# An antibody Fv against QslA

The starting design is an antibody Fv, with heavy (HC) and light (LC) variable domains, set against QslA, the LasR-specific antiactivator of Pseudomonas. Every structure and binding outcome here is a computed prediction, with no affinity measurement behind it.

Target: MYEYVSVPSAEGSPAIRTPWGDKYAPVIKDGVRCAETWLEGSSLPLWWALSHNRKCHRPGDYQEAFEAGFLLRLQQTLIIRREAVFPINQLRCLSL

Starting design: VH: DVQLQESGPSLVKPSQTLSLTCSVTGDSVTRRRWSWIRKFPGNRLEYMGYVSRSGRAFYNPSLKSRISITRDTSKNQYYLDLNSVTTEDTATYYCANRWLDYWGQGTLVTVSA VL: DIVLTQSPATLSVTPGNSVSLSCRASQSIYDYLHWYQQKSHESPRLLIKYANELESGIPSRFSGSGSGTDFTLSINSVETEDFGMYFCQQGFEWPATFGGGTKLEIK

Predicted starting complex, target first:
């Protein structure tokens, strides 16, 4: 049985399991931290922050694991923002 | 250089609401996530909750029905309200950012009749 | 909630000697473990983040190691200013939780 690395919980979203094993844990962490840095006011465009920073890792699975950490952290943040905008029903229809 | 300062009463009676203010300087209250932590007598620390960048708050389940964390962007402040306090809520209360690398000086709040 | 168990509860050391403080998690928290120091009448201070990353401005005699469930804070050549409380904190699962602390005191 393989033990897969999880991205930590954030913003009301639970931890998210990835398809990568323990050797990718540092790279996934780097992705998560890079996303947090961007969210705290990076001046870089989002696509550049992701594509530029992933190049510090080996092509293939390592870069993909970095991307997973980065994008899953952003997804956790977006889900919270959607949940705050969608108080179940009414506000979603009105704000969108 | 972010700075945090707690303010509020040092004495609260049982069953009342404990209300504290954290004043943030050196950063916008909307740019980061901001926390309340308390330290009980006997050196036990508890992460009470935080307010996210969107303004939504997240609470320790042990406090869920009693705690409210809010912010005021125009004053660059965020707040703790803890309802229905008992003597077990006597602690030093700290404001901090979500990652706990910036801390206020702490304020002792005693709950007694 | 993830329980962090710190040991020993109290550690007496002569300045100049080295010490290690233990923190154990009730489930894997990968590298999401942070260490804080709190001296009397002061606020907690971040020492080590993500198990082994020294915070800016912290003396290099502090170091951290471990991953998963077993973590260690090491202090090489303890100085008189190092005495106080040490706490670990996990940032993997909400709510964030702290260990019970280790008091480092002069022998």
């Amino acid at each position: 049985m393989y033990e897969y690395v999880s991205v930590p919980s954030a913003e009301g979203s639970p931890a998210i399991r990835t398809p990568w094993g323990d050797k990718y844990a540092p790279v996934i962490k780097d992705g998560v931290r890079c996303a947090e840095t961007w969210l705290e006011g990076s001046s870089l465009p989002l696509w550049w922050a992701l594509s530029h920073n992933r190049k510090c890792h080996r092509p293939g699975d390592y870069q993909e694991a970095f991307e997973a950490g980065f994008l899953l952290r952003l997804q956790q943040t977006l889900i919270i923002r959607r949940e705050a905008v969608f108080p179940i029903n009414q506000l979603r229809c009105l704000s969108l | 250089d972010v700075q945090l300062q707690e303010s509020g009463p040092s004495l609260v009676k049982p069953s009342q609401t404990l209300s504290l203010t954290c004043s943030v300087t050196g950063d916008s209250v909307t740019r980061r996530r901001w926390s309340w932590i308390r330290k009980f007598p006997g050196n036990r620390l508890e992460y009470m909750g935080y307010v996210s960048r969107s303004g939504r708050a997240f609470y320790n389940p042990s406090l869920k029905s009693r705690i409210s964390i809010t912010r005021d962007t125009s004053k660059n402040q965020y707040y703790l309200d803890l309802n229905s306090v008992t003597t077990e809520d006597t602690a030093t209360y700290y404001c901090a950012n979500r990652w706990l690398d910036y801390w206020g000086q702490g304020t002792l709040v005693t709950v007694s009749a | 909630d993830i329980v962090l168990t710190q040991s020993p509860a109290t550690l007496s050391v002569t300045p100049g000697n080295s010490v290690s403080l233990s923190c154990r998690a009730s489930q894997s928290i990968y590298d999401y473990l942070h260490w804080y120091q709190q001296k009397s009448h002061e606020s907690p201070r971040l020492l080590i983040k993500y198990a082994n990353e020294l915070e800016s401005g912290i003396p290099s005699r502090f170091s951290g190691s471990g991953s998963g469930t077993d973590f260690t804070l090491s202090i090489n050549s303890v100085e008189t200013e190092d005495f106080g409380m040490y706490f670990c904190q996990q940032g993997f699962e909400w709510p964030a939780t702290f260990g019970g602390g280790t008091k480092l005191e002069i022998k």

Residues are numbered sequentially along each chain, without an antibody numbering scheme. The LC loops lie across the target's N-terminal loop, around Y4 to A15, and the helix bearing K29 and R33. The HC meets target E11 and, farther along the helix, E36, L39 and E40. Each trial edits the incumbent, the best design so far, and is compared with it.

## The N-terminal loop and the acidic patch

Trial 1 is LC Y30F. This CDR-L1 tyrosine rests against target V5 and hydrogen-bonds to the backbone of Y4 and S6. Predicted binding is reduced, and the variant cannot be placed reliably on the target. Phenylalanine lacks the hydroxyl, which may help anchor the loop in this design.

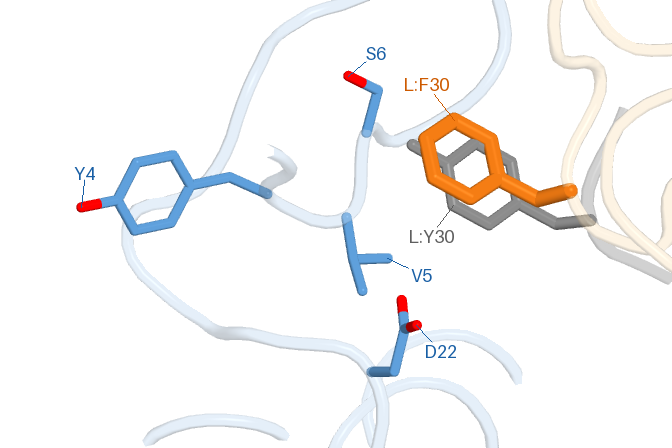
LC Y30F beside target Y4, V5, S6 and D22, with the old side chain gray, the new one orange and target residues blue. The close-ups each come from a single predicted structure, whose polar contacts are dashed; some don't hold up in repeat predictions, and the text doesn't count them.

Trial 2 makes HC R33K in CDR-H1, where arginine forms salt bridges with target E11 and E36. Predicted affinity increases, and the variant becomes the incumbent. Lysine keeps both bridges, while LC F92 loses one hydrogen bond to target S9. The smaller charged group may fit better between the glutamates, but the contacts do not explain the gain.

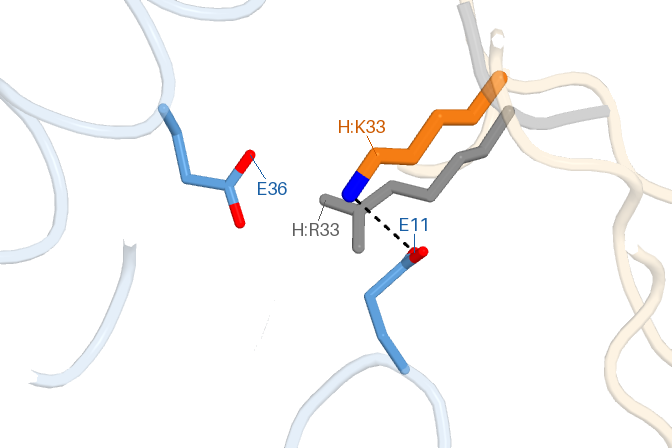
HC R33K with target E11 and E36.

## Aromatic residues along the loop and helix

Trial 3 combines HC F58Y + LC Y32F. HC F58, in CDR-H2, touches target E11 and G12; LC Y32, in CDR-L1, lies against target P8 and K29. The modelled interface deteriorates sharply, leaving no dependable pose. One ring gains a hydroxyl and the other loses one, and either could be responsible.

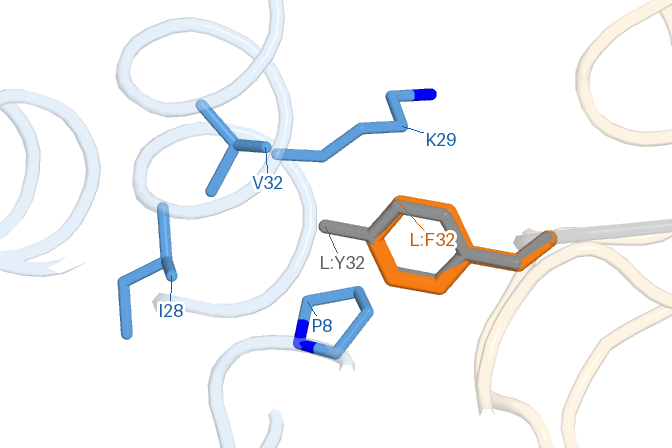
LC Y32F, overlaid on the earlier design's pose, with target P8, I28, K29 and V32.

Trial 4 returns to LC Y30F, now alongside HC K33. The tyrosine still touches target V5 and bonds to the Y4 and S6 backbone. This variant is a far poorer predicted binder, with uncertain placement. The hydroxyl again appears to matter in these surroundings.

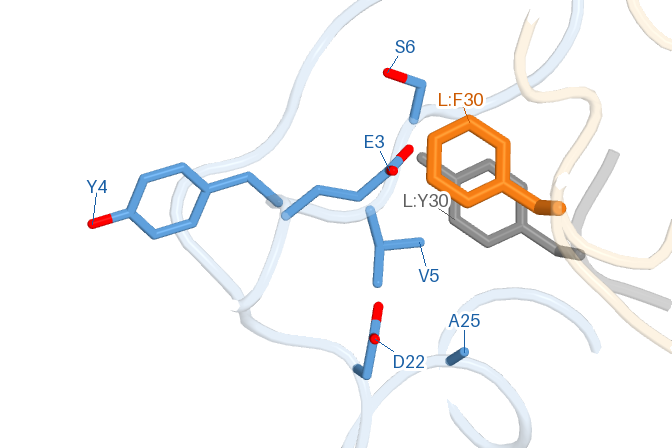
LC Y30F with target Y4, V5, S6 and D22.

Trial 5, LC Y32W, enlarges the ring that meets target P8 and K29. Predicted binding is essentially unchanged, so the incumbent stays. Tryptophan keeps both contacts and also reaches target V32. There seems to be room for it, though the extra contact brings no clear benefit here.

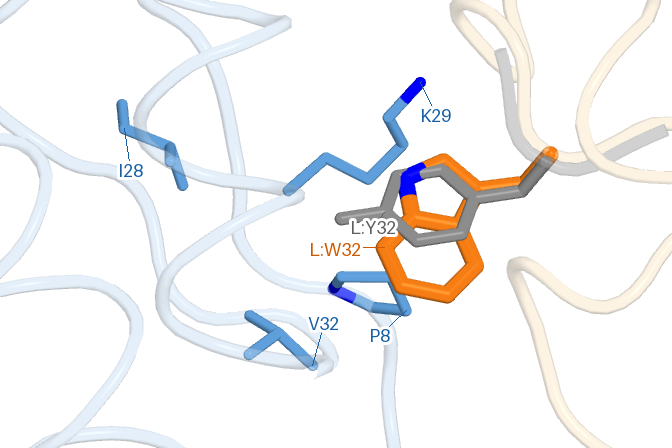
LC Y32W with target P8, I28, K29 and V32.

Trial 6 is LC Y32Q + K49E. LC Y32 covers target P8 and K29, while framework residue LC K49 sits near the like charge of target R33. Predicted affinity decreases steeply, and no convincing complex emerges. Reversing the charge should in principle ease repulsion, so the lost ring is a plausible cause, but the edits are not separated.

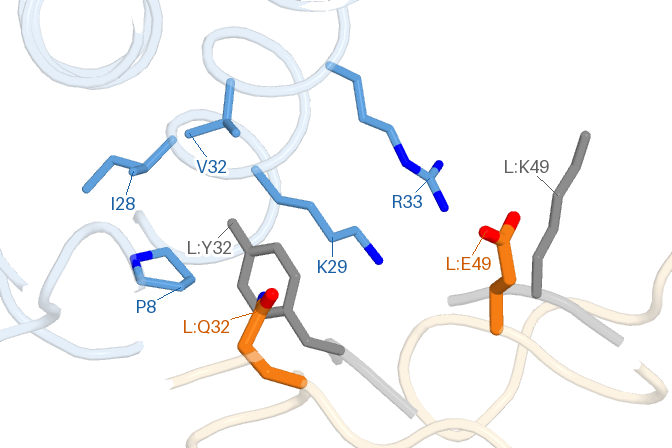
LC Y32Q + K49E with target P8, K29, V32 and R33.

Trial 7 makes LC D31S + Y50T + F92A. LC D31 (CDR-L1) forms a salt bridge with target K29, and LC Y50 (CDR-L2) leans on target K29 and R33. LC F92 (CDR-L3) contacts target S6, V7, P8 and A15 and pairs its backbone with S9. The variant is predicted to bind much more weakly and has no trustworthy pose. Shrinking all three side chains probably removes too much contact surface.

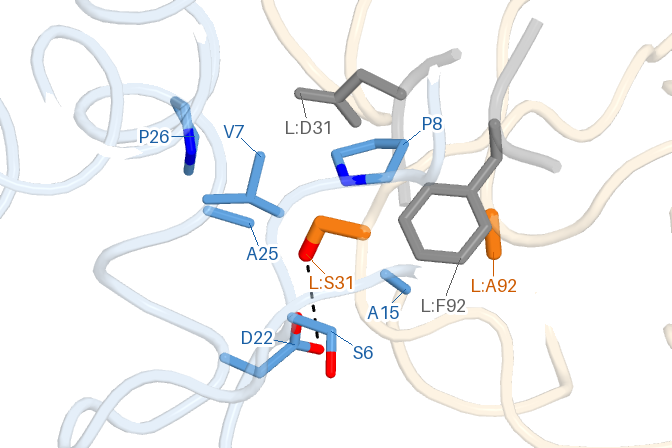
LC F92A and D31S with target S6, V7, P8, A15, A25 and P26.

In trial 8, LC Y30W + Y50N replaces the tyrosine on target Y4 to S6 and the one on target K29 and R33. Predicted binding is greatly reduced, and the arrangement of the complex is uncertain. Tryptophan may crowd the loop, or asparagine may cover too little of the helix.

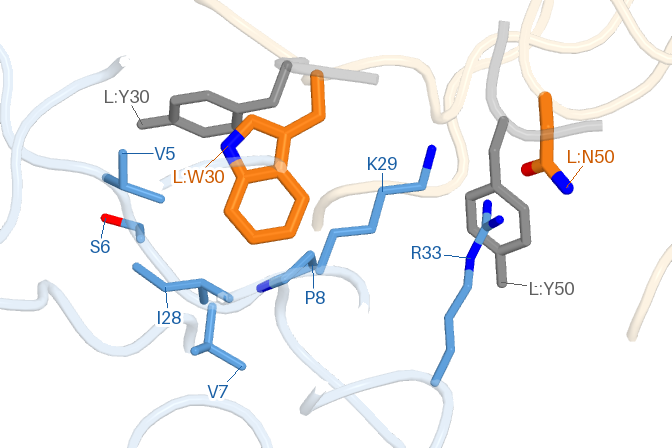
LC Y30W + Y50N with target V5, S6, K29 and R33.

Trial 9 changes that contact with target K29 and R33 alone, through LC Y50I. The result is a much poorer predicted binder, without a reliable pose. Hydrophobicity alone appears insufficient. An aromatic face can lie along lysine and arginine side chains and attract their charges, which branched isoleucine cannot match.

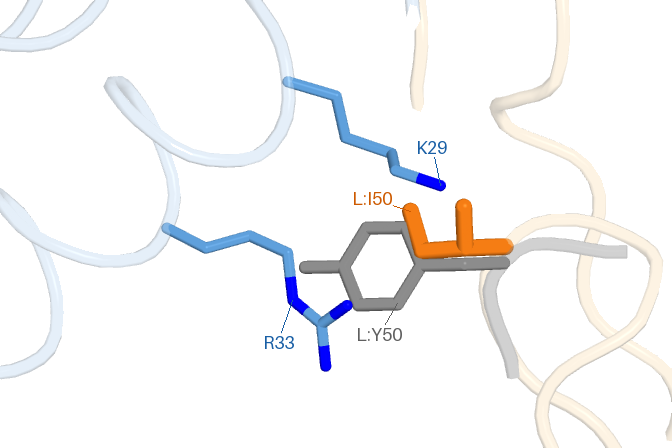
LC Y50I, overlaid on the earlier design's pose, with target K29 and R33.

Trial 10 pairs HC S52Y + LC Y50Q. HC S52, in CDR-H2, only grazes target E11, while LC Y50 supports target K29 and R33. The modelled interface deteriorates badly, and the Fv finds no well-defined position. Losing the LC ring could suffice, as in trial 9, although the added HC bulk may contribute.

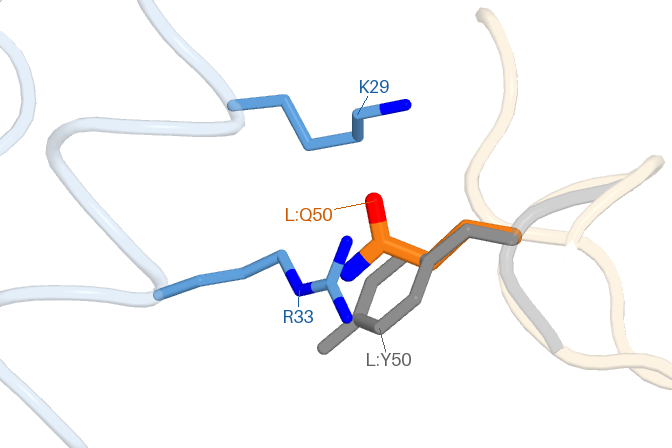
LC Y50Q, overlaid on the earlier design's pose, with target K29 and R33.

## Around target P8, S9, E11 and K29

Trial 11 is LC D31V + E93D. LC D31 touches target K29 and pairs with its charge; LC E93, in CDR-L3, just brushes target S9. Predicted binding is improved, and both edits are carried forward. Valine keeps contact with K29 without the salt bridge, and the shorter aspartate hydrogen-bonds to S9. Elsewhere, LC Y30 settles against target S6, HC F58 leaves target G12, and LC E53 nears the like-charged target D30. The new bond or valine's nonpolar contact could explain the gain.

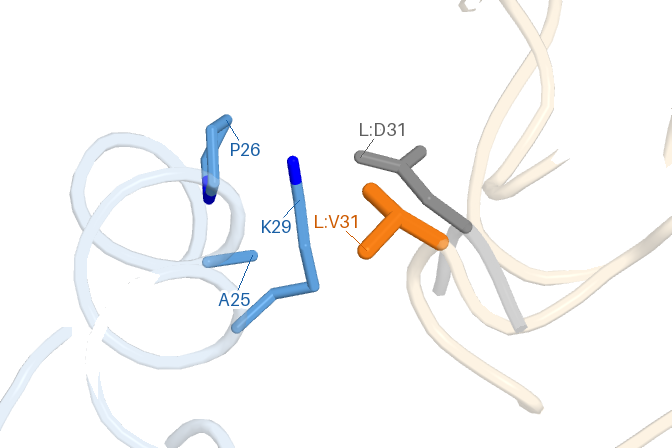
LC D31V with target A25, P26 and K29.

Trial 12 puts LC Y32K in place of the ring against target P8 and K29. Predicted affinity decreases greatly, and no credible pose remains. Lysine offers the proline no flat surface and probably brings a positive charge close to K29.

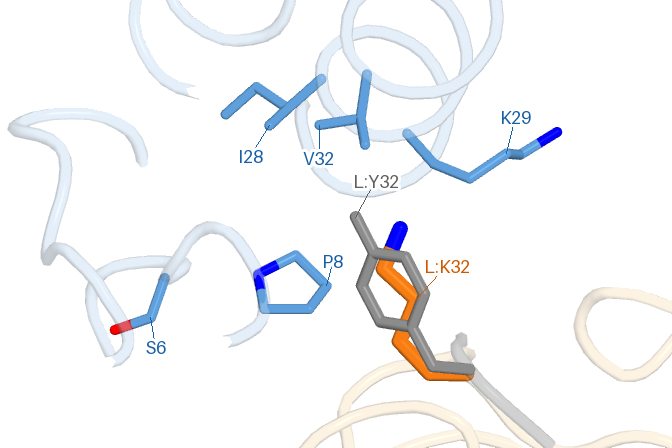
LC Y32K, overlaid on the earlier design's pose, with target P8, K29 and V32.

Trial 13, HC S52A, removes the hydroxyl from the serine that skims target E11. Predicted binding is about the same, and the serine is retained. Alanine makes equally marginal contact, suggesting that the hydroxyl contributes little.

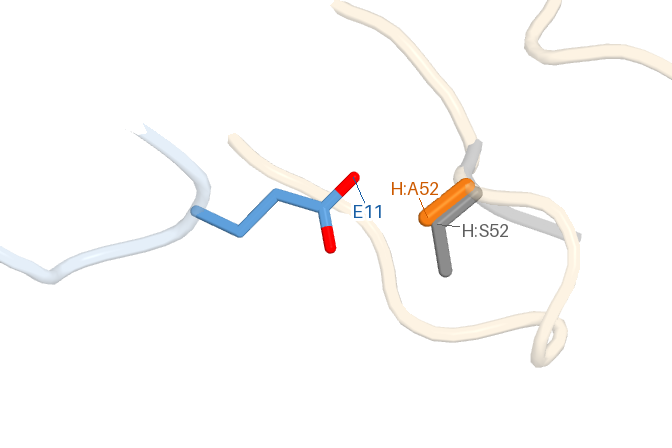
HC S52A with target E11.

Trial 14 revisits LC Y32W at the contact with target P8 and K29, now with LC V31 and D93 present. The variant is predicted to bind more tightly and becomes the incumbent. Tryptophan again adds target V32. These are the same contacts as in trial 5, so they do not explain the different outcome; the neighboring valine may let the larger ring sit better.

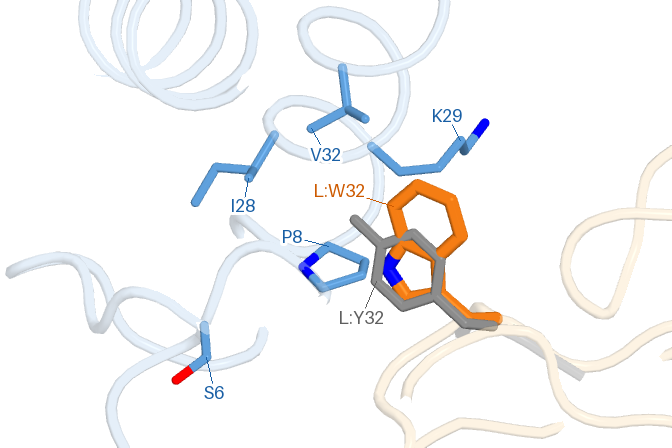
LC Y32W with target S6, P8, I28, K29 and V32.

## CDR-L1 and CDR-L3 together

Trial 15 combines LC Y30F + G91S + W94F. LC Y30 now bonds only to the target Y4 backbone and rests on V5 and S6. In CDR-L3, LC G91 lightly touches target P8, and LC W94 lightly touches target S9. The modelled interface improves, and all three edits are kept.

LC F30 lies against target Y4, V5 and S6, LC S91 remains marginal, and the LC F94 backbone hydrogen-bonds to target S9. Target R33 gains contact with HC W99 and a hydrogen bond from LC Y50, moves away from LC K49, and loses its salt bridge with LC E53. LC F92 loses target V7. No single edit can take the credit, but the hydroxyl at LC 30 is dispensable here, perhaps because the remodelled loops hold the target differently.

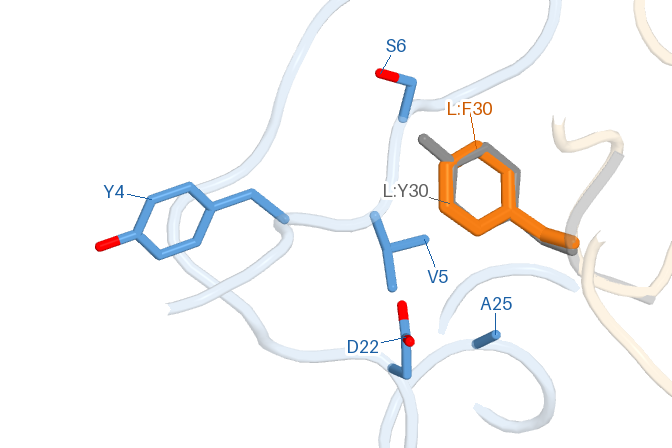
LC Y30F with target Y4, V5 and S6.

Trial 16 is LC W32D + F94S. The tryptophan spans target P8, K29 and V32, and the phenylalanine bonds through its backbone to target S9. Predicted binding is severely reduced, with the pose left in doubt. Serine could keep a backbone bond, so lost aromatic surface is the likelier cause, and any attraction between aspartate and K29 seems not to compensate.

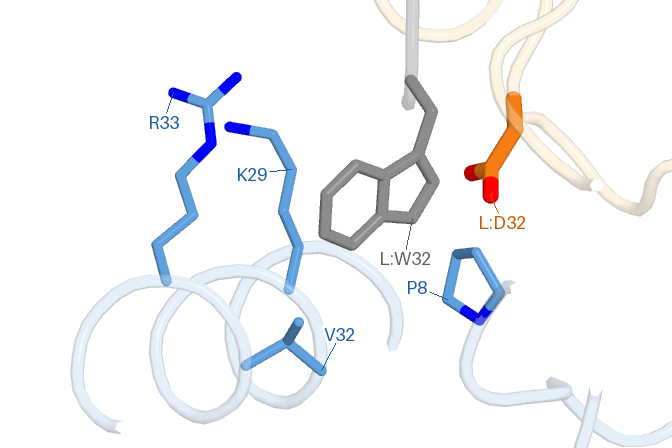
LC W32D with target P8, K29, V32 and R33.

Trial 17 makes LC F30L + Y50E + S91R. LC F30 covers target Y4 to S6, LC Y50 contacts target K29 and R33 and bonds to the latter, and LC S91 grazes target P8. The variant is predicted to bind far more weakly and cannot be positioned with confidence. Losing two rings or crowding P8 with arginine could each account for this.

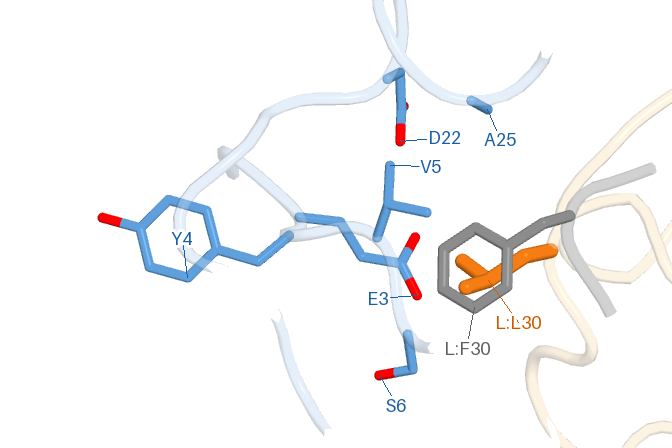
LC F30L with target Y4, V5 and S6.

## What the target asks of a binder

The best design comes from trial 15 and carries HC R33K and LC Y30F + D31V + Y32W + G91S + E93D + W94F. It is a far better predicted binder than the start, and its interface is modelled with confidence.

Final design: VH: DVQLQESGPSLVKPSQTLSLTCSVTGDSVTRRKWSWIRKFPGNRLEYMGYVSRSGRAFYNPSLKSRISITRDTSKNQYYLDLNSVTTEDTATYYCANRWLDYWGQGTLVTVSA VL: DIVLTQSPATLSVTPGNSVSLSCRASQSIFVWLHWYQQKSHESPRLLIKYANELESGIPSRFSGSGSGTDFTLSINSVETEDFGMYFCQQSFDFPATFGGGTKLEIK

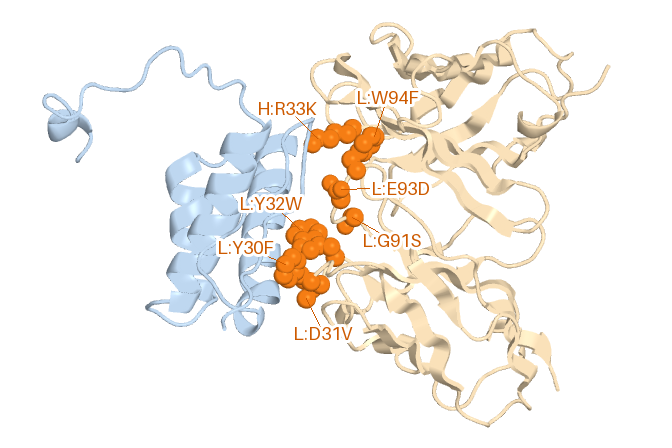
The final complex, with the target pale blue, the binder pale orange and side chains that differ from the start as orange spheres.

On the HC, the predictions favor positive charge facing the target's glutamates, with lysine preferred at HC 33 between target E11 and E36. In the final model, HC R53 also pairs with target E36 and HC R32 with target E40, while HC W99 lies against target R33 and E36. Those three HC positions are untested.

On the LC, the predictions favor aromatic surface: tyrosine at LC 50 against target K29 and R33, and tryptophan at LC 32 across target P8, K29 and V32, given suitable neighbors. LC 30 takes tyrosine, or phenylalanine in the remodelled setting, and LC F92 covers target S6, P8 and A15. Valine suits LC 31, beside target A25, P26 and K29, and LC D93 joins the backbones of LC 92 and 94 in hydrogen-bonding to target S9.

The edits to avoid are those that trade the rings at LC 32 and 50 for aliphatic, polar or charged side chains. Every variant containing such an edit is a much poorer predicted binder, even when the new charge complements the target.